Interviewer: The target is ribonuclease VapC from Archaea: MKKLIDTSALVENLRRGVLEEGALSVITLIEVLRGVSEGKRESVKSLLEESYAILGIDNRVVLAYCELYSELRKRGELVPDADLLVAATALAHGLTLVTKDRHFERLEKYGLKLELRS

The starting minibinder is: SPLTDEELVANMRALIPKMFEVYRRMAAGEGGDQAELARRLRSLNDSFRKNLSAFLGVPFDPDQ

Backbone model:
Amino acid sequence: MKKLIDTSALVENLRRGVLEEGALSVITLIEVLRGVSEGKRESVKSLLEESYAILGIDNRVVLAYCELYSELRKRGELVPDADLLVAATALAHGLTLVTKDRHFERLEKYGLKLELRS
Amino acid sequence: SPLTDEELVANMRALIPKMFEVYRRMAAGEGGDQAELARRLRSLNDSFRKNLSAFLGVPFDPDQ
Repeated sequence: MKKLIDTSALVENLRRGVLEEGALSVITLIEVLRGVSEGKRESVKSLLEESYAILGIDNRVVLAYCELYSELRKRGELVPDADLLVAATALAHGLTLVTKDRHFERLEKYGLKLELRS
Repeated sequence: SPLTDEELVANMRALIPKMFEVYRRMAAGEGGDQAELARRLRSLNDSFRKNLSAFLGVPFDPDQ
């Protein structure tokens, strides 16, 4: 398992019927499921859990988040917490973040490995 | 006749391990079967996409 796939990349993959091997942050799981009708959420959740490893916000992610937050605040470069938690998950687990969102490029200087998709 | 939600989920659940098996074989670079593996993966992807779209009622696009 080498990749953390964010919501933007995951949604594009699903629109194409592609199941790329990797992990999802629990943040990505939430973002996808909040866009699914109530009656279908449990089925979609089960399918995602069968297809991807779901990574929670454990102690390593908490510490990675706080380090990133501190550095970004010093530079006036704060990003939304959801994006920061996803980046922290990738850093804590040594994964390459797969995303369509160019806003993650500024995090590469803090060690984030990034695969940017068009 | 259209498939029920239960049938659509069952179809997708059955497709998942097949899709990952083909993906892993392609990633390992197994010899002269790469074109066949790519064709099989496209077919599996198309089947998964059709079942998912039917299950959700529209293509998954929260902005649409």

Every structure and binding outcome here is a computational prediction, not a measurement.

In the first round, does the binder mutation R49D damage binding?

Designer: It does; predicted binding suffers badly. Arg49, on the binder's second helix, lies against target Arg16, and with aspartate no reliable complex emerges. An opposite charge looks attractive, but the long side chain may matter more. The start remains our reference.

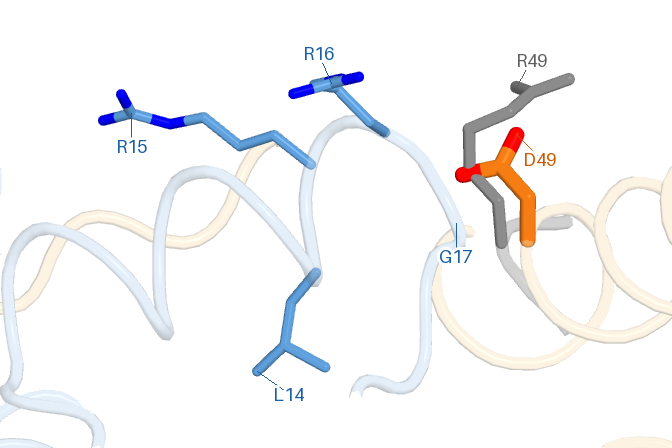
R49D beside target Arg15 and Arg16, with the old side chain gray, the new one orange and target residues blue. Each close-up shows one of several predicted models, with close polar atoms joined by dashes; a bond that most other predictions lack is treated as absent in the text.

Interviewer: Is M12A with F55Y a favourable change?

Designer: No, it is predicted to be very unfavourable. Binder Met12 rests on target Leu47, while binder Phe55 meets target Lys40 and Ser43. Alanine removes hydrophobic bulk and tyrosine adds a hydroxyl; either could explain why the variant has no convincing placement.

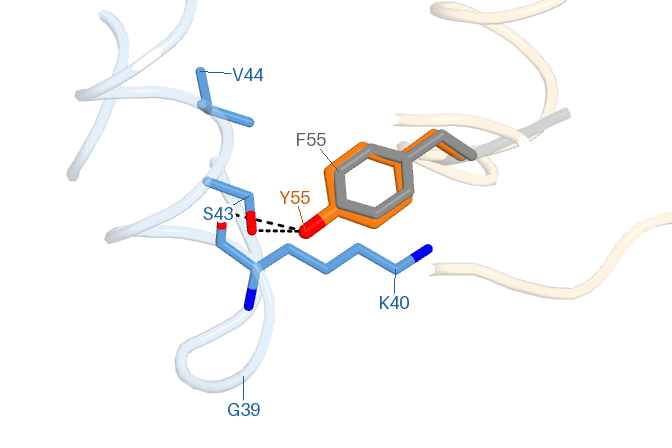
F55Y near target Lys40, Ser43 and Val44.

Interviewer: Is D5E likely to be harmful?

Designer: No, it is predicted to be neutral. Binder Asp5 only grazes target Lys40, whereas the longer glutamate forms a salt bridge. The binder's tail loop loses contacts with target Val11 and Arg15, perhaps cancelling the gain. Asp5 stays.

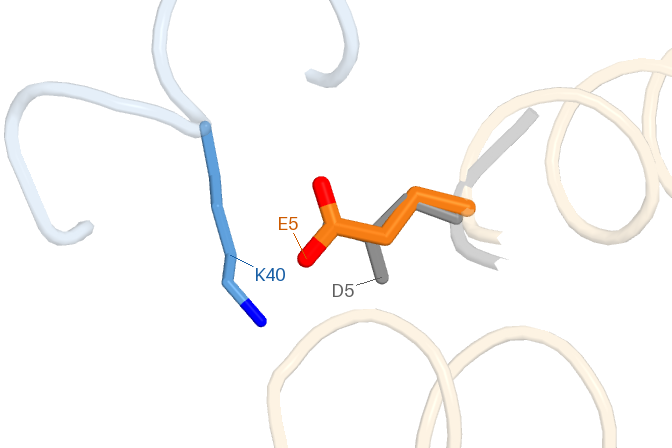
D5E beside target Lys40.

Interviewer: Do M12F and F48D make the binder stickier?

Designer: No, far less sticky in the prediction, with no dependable binding position. Binder Phe48 covers target Gly17 and Leu19, where a charged aspartate probably fits poorly. However, the new ring at position 12 could also crowd target Leu47.

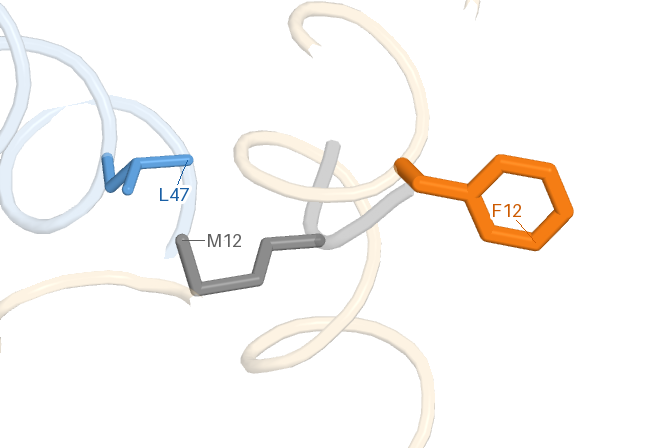
M12F near target Leu47, with the variant laid onto the earlier design's pose.

Interviewer: Judge F60A with D61P: does binding drop?

Designer: No, predicted binding holds steady. In the binder's tail, alanine gives up Phe60's contact with target Val11, and proline replaces Asp61's salt bridge to target Arg15 with packing. Neither original interaction seems essential, but the reference is unchanged.

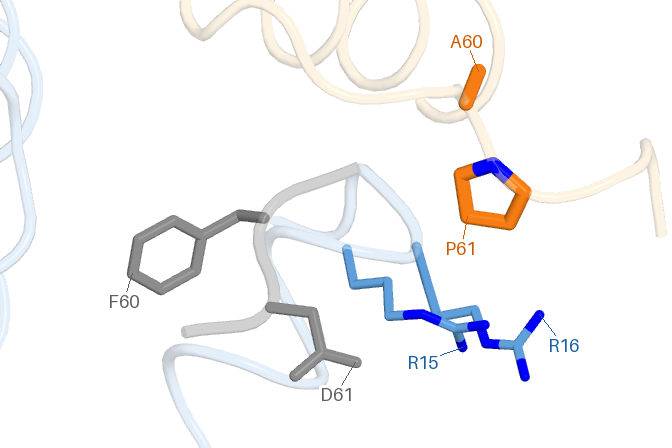
F60A and D61P near target Arg15 and Arg16, with the old binder laid onto the new pose.

Interviewer: Assess whether D5Q with F20V damages binding.

Designer: It does; modelled binding suffers greatly, leaving no trustworthy arrangement. Binder Phe20 spans target Leu19, Glu21 and Ser51, a surface valine is probably too small to cover. Binder Asp5 hardly reaches target Lys40, making it the weaker suspect, though the effects aren't separated.

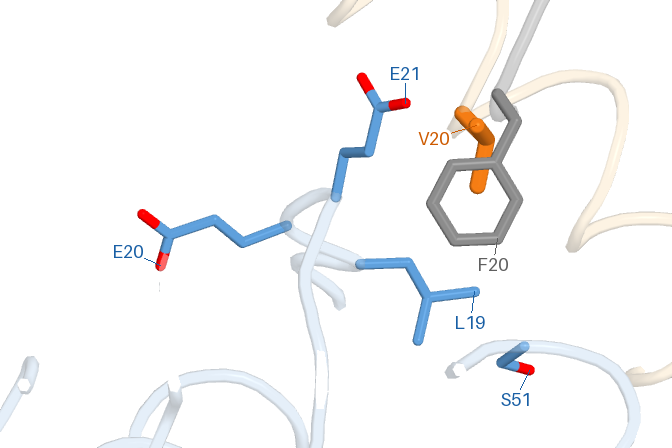
F20V among target Leu19, Glu20, Glu21 and Ser51.

Interviewer: Could you say whether D5E with F60Y is favourable?

Designer: It is computed to be strongly unfavourable, with no credible complex. D5E alone is neutral, so suspicion falls on the tyrosine. Binder Phe60 sits against target Val11, and that nonpolar spot may not accommodate a hydroxyl.

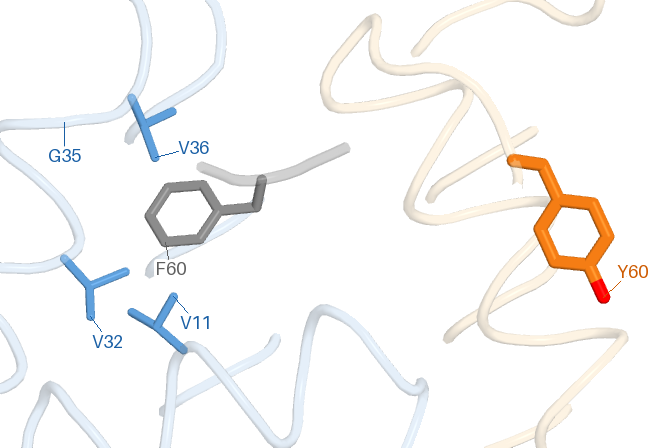
F60Y near target Val11, Val32 and Val36, with the variant laid onto the earlier design's pose.

Interviewer: Is I16L with L56D likely to hurt?

Designer: Yes, severe harm is expected, and the binder's placement becomes uncertain. Binder Ile16 contacts target Leu19, while binder Leu56 brushes target Val36, Lys40 and Val44. A charge near those valines may be costly, as may different branching at position 16.

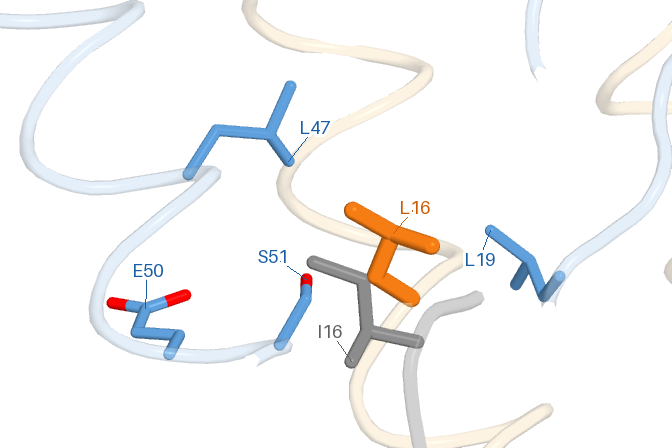
I16L among target Leu19, Leu47, Glu50 and Ser51.

Interviewer: Does F60L make the binder stickier?

Designer: Yes, it is predicted to be much stickier. Leucine lies against target Arg15, where phenylalanine meets target Val11 instead. Binder Asp61 loses its salt bridge to that arginine, but binder Pro62 gains packing and a backbone hydrogen bond with target Arg16, and binder Asp5 bridges to target Lys40. The smaller hydrophobic group may let the tail settle better. This becomes the reference.

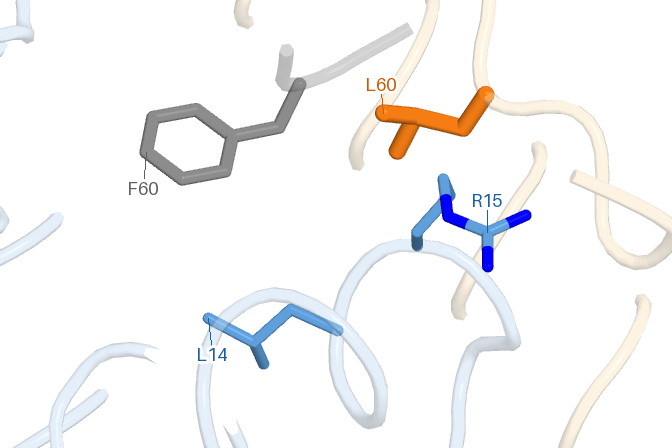
F60L near target Leu14 and Arg15, with the old binder laid onto the new pose.

Interviewer: Does binding drop with M19Q and R25L?

Designer: No, predicted binding climbs. On the binder's first helix, Gln19 keeps methionine's contact with target Leu19 and adds a hydrogen bond to the backbone of target Gly17. That plausibly explains the gain, since neither residue at binder position 25 steadily touches the target, but the mutations aren't isolated. Both join the reference.

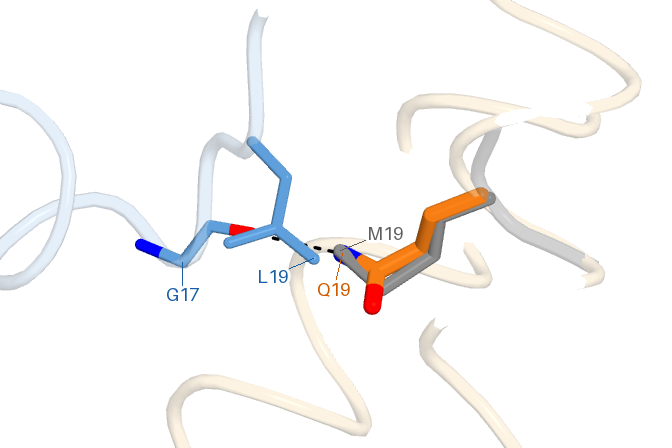
M19Q beside target Gly17 and Leu19.

Interviewer: Do R13M and P62V damage binding?

Designer: They do; computed binding suffers. Binder Arg13 has a salt bridge to target Glu50 and a hydrogen bond to target Ser46; methionine offers only packing, against target Leu47 and Glu50. Binder Val62 still touches target Arg16 but lacks proline's backbone hydrogen bonds to target Arg15 and Arg16. Packing apparently cannot replace these polar links.

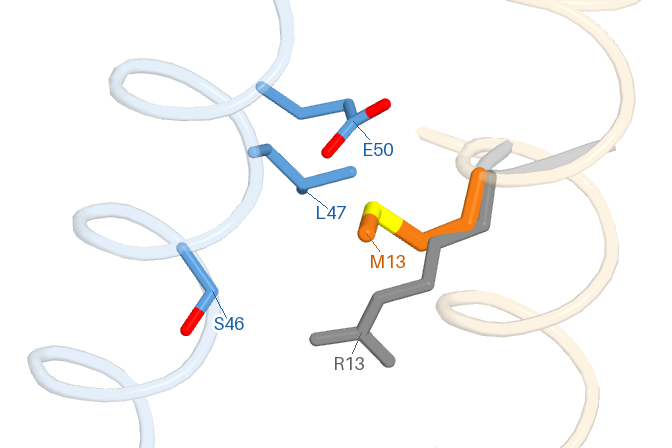
R13M near target Ser46, Leu47 and Glu50.

Interviewer: Is L56F with L60Y favourable?

Designer: No, the prediction is much worse. Binder Phe56 gains packing against target Val36 and Val44, but binder Tyr60 loses leucine's contact with target Arg15, and binder Pro62 loses its hydrogen bond to target Arg16. Tyrosine may again unsettle the tail, although it never appears alone.

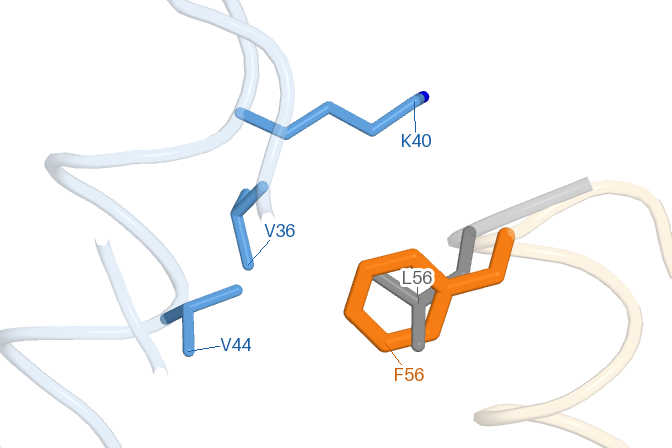
L56F near target Val36, Lys40 and Val44.

Interviewer: Are S43A and N45Q likely to be harmful?

Designer: No, they are expected to be neutral. Binder position 43 has no lasting target contact, and binder Gln45 meets target Gly17 and Val18 as asparagine does. The binder's first helix gains contacts with target Leu19, Glu50 and Ser51 but loses packing at target Glu20 and Glu21, possibly an even trade. Neither mutation is kept.

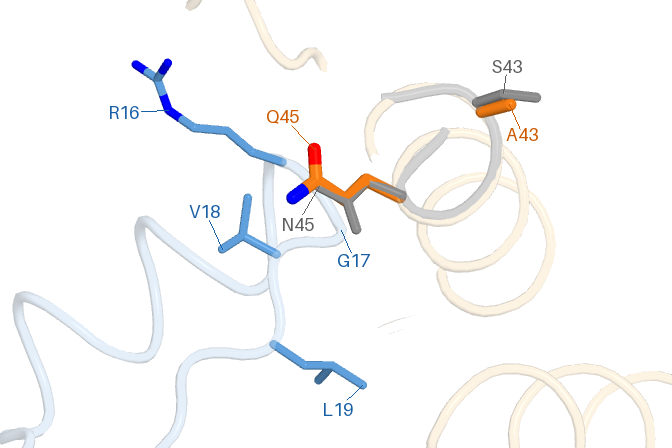
N45Q and S43A with target Gly17, Val18 and Leu19.

Interviewer: Do R24P and L52E make it stickier?

Designer: No, far less sticky by prediction, with no well-defined complex. Binder Arg24 forms a salt bridge with target Glu21, and binder Leu52 rests on target Leu14. Proline removes the charge and may distort the helix, while glutamate puts charge against a hydrophobic residue. Either could be responsible.

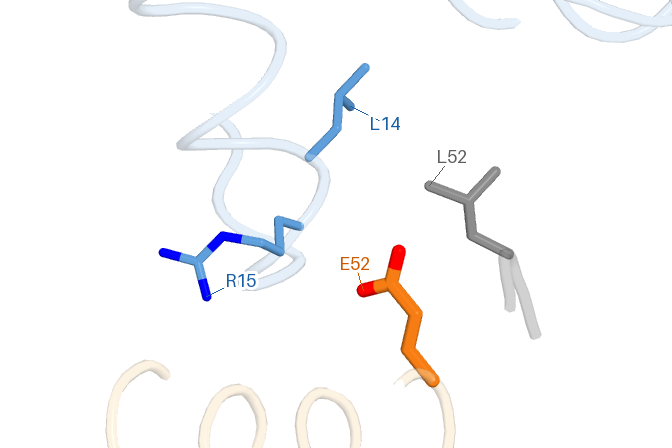
L52E near target Leu14 and Arg15, with the variant laid onto the earlier design's pose.

Interviewer: Judge D63E: does binding drop?

Designer: No, modelled binding holds steady. Both acidic side chains merely skim target Arg15 from the binder's tail, so the extra length seems to add nothing. Asp63 stays.

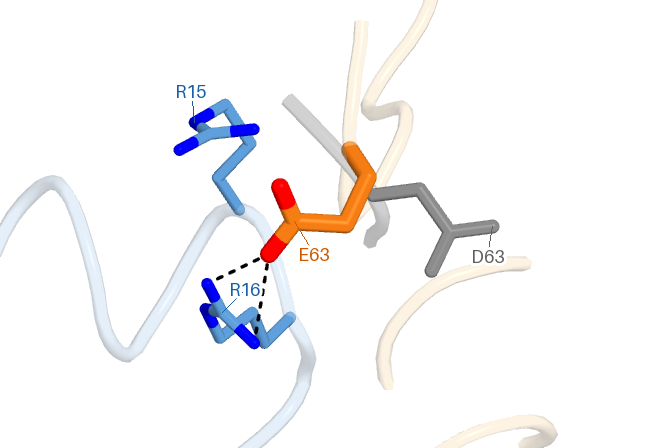
D63E near target Arg15 and Arg16.

Interviewer: Assess whether F20N with D61T damages binding.

Designer: It does; predicted binding falls sharply. Binder Phe20 covers target Leu19, Glu20, Glu21 and Ser51, whereas asparagine scarcely reaches that leucine. Binder Tyr23 and Arg24 also lose hold of target Glu21. The missing ring may be the cause, but binder Thr61 also lacks aspartate's backbone hydrogen bond to target Arg15.

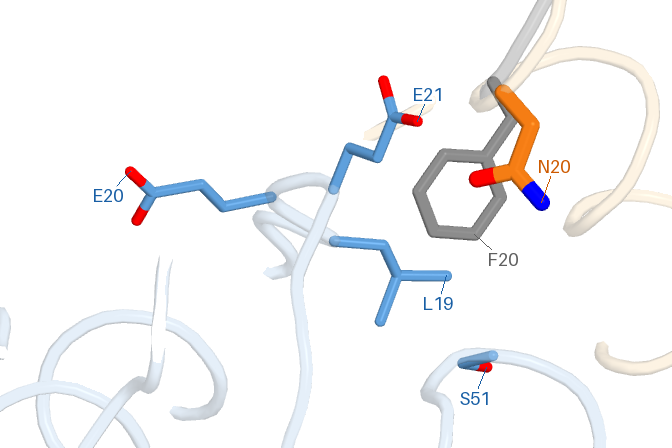
F20N among target Leu19, Glu20, Glu21 and Ser51.

Interviewer: Which design ranks best overall?

Designer: The one carrying F60L, M19Q and R25L, predicted to bind far better than the start: SPLTDEELVANMRALIPKQFEVYRLMAAGEGGDQAELARRLRSLNDSFRKNLSAFLGVPLDPDQ

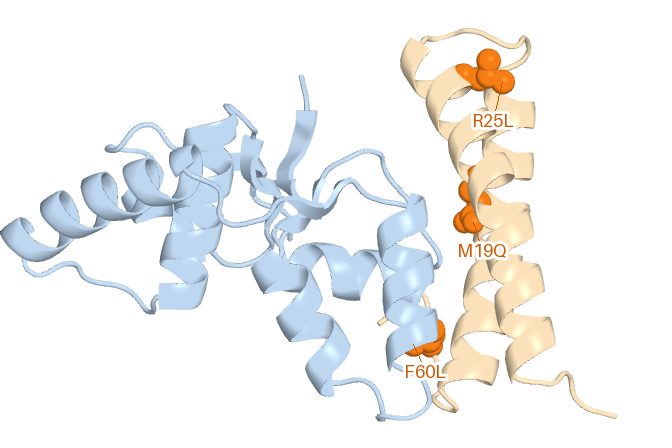
The final complex, with the target pale blue, the binder pale orange and side chains that differ from the start as orange spheres.

Interviewer: What does this target want from a binder?

Designer: The predictions favour hydrophobic side chains along both binder helices. Binder Ile16 and Phe20 cover target Leu19, while binder Met12, Phe48, Leu52 and Phe55 meet target Leu47, Gly17, Leu14 and Lys40, respectively. Support for these comes from paired mutations, so their individual importance is inferred.

Around them, the predictions favour polar partners: binder Arg13 and Arg24 for target Glu50 and Glu21, binder Gln19 for the backbone of target Gly17, and the binder's long Arg49 alongside target Arg16. In the binder's tail, leucine does best at position 60, with Pro62 making backbone hydrogen bonds to target Arg15 and Arg16.

They disfavour acidic residues at binder positions 48, 49, 52 and 56, smaller side chains at 20, and tyrosine at 60, though only R49D stands alone among those. Conservative changes at binder positions 5, 43, 45 and 63 appear to make little difference.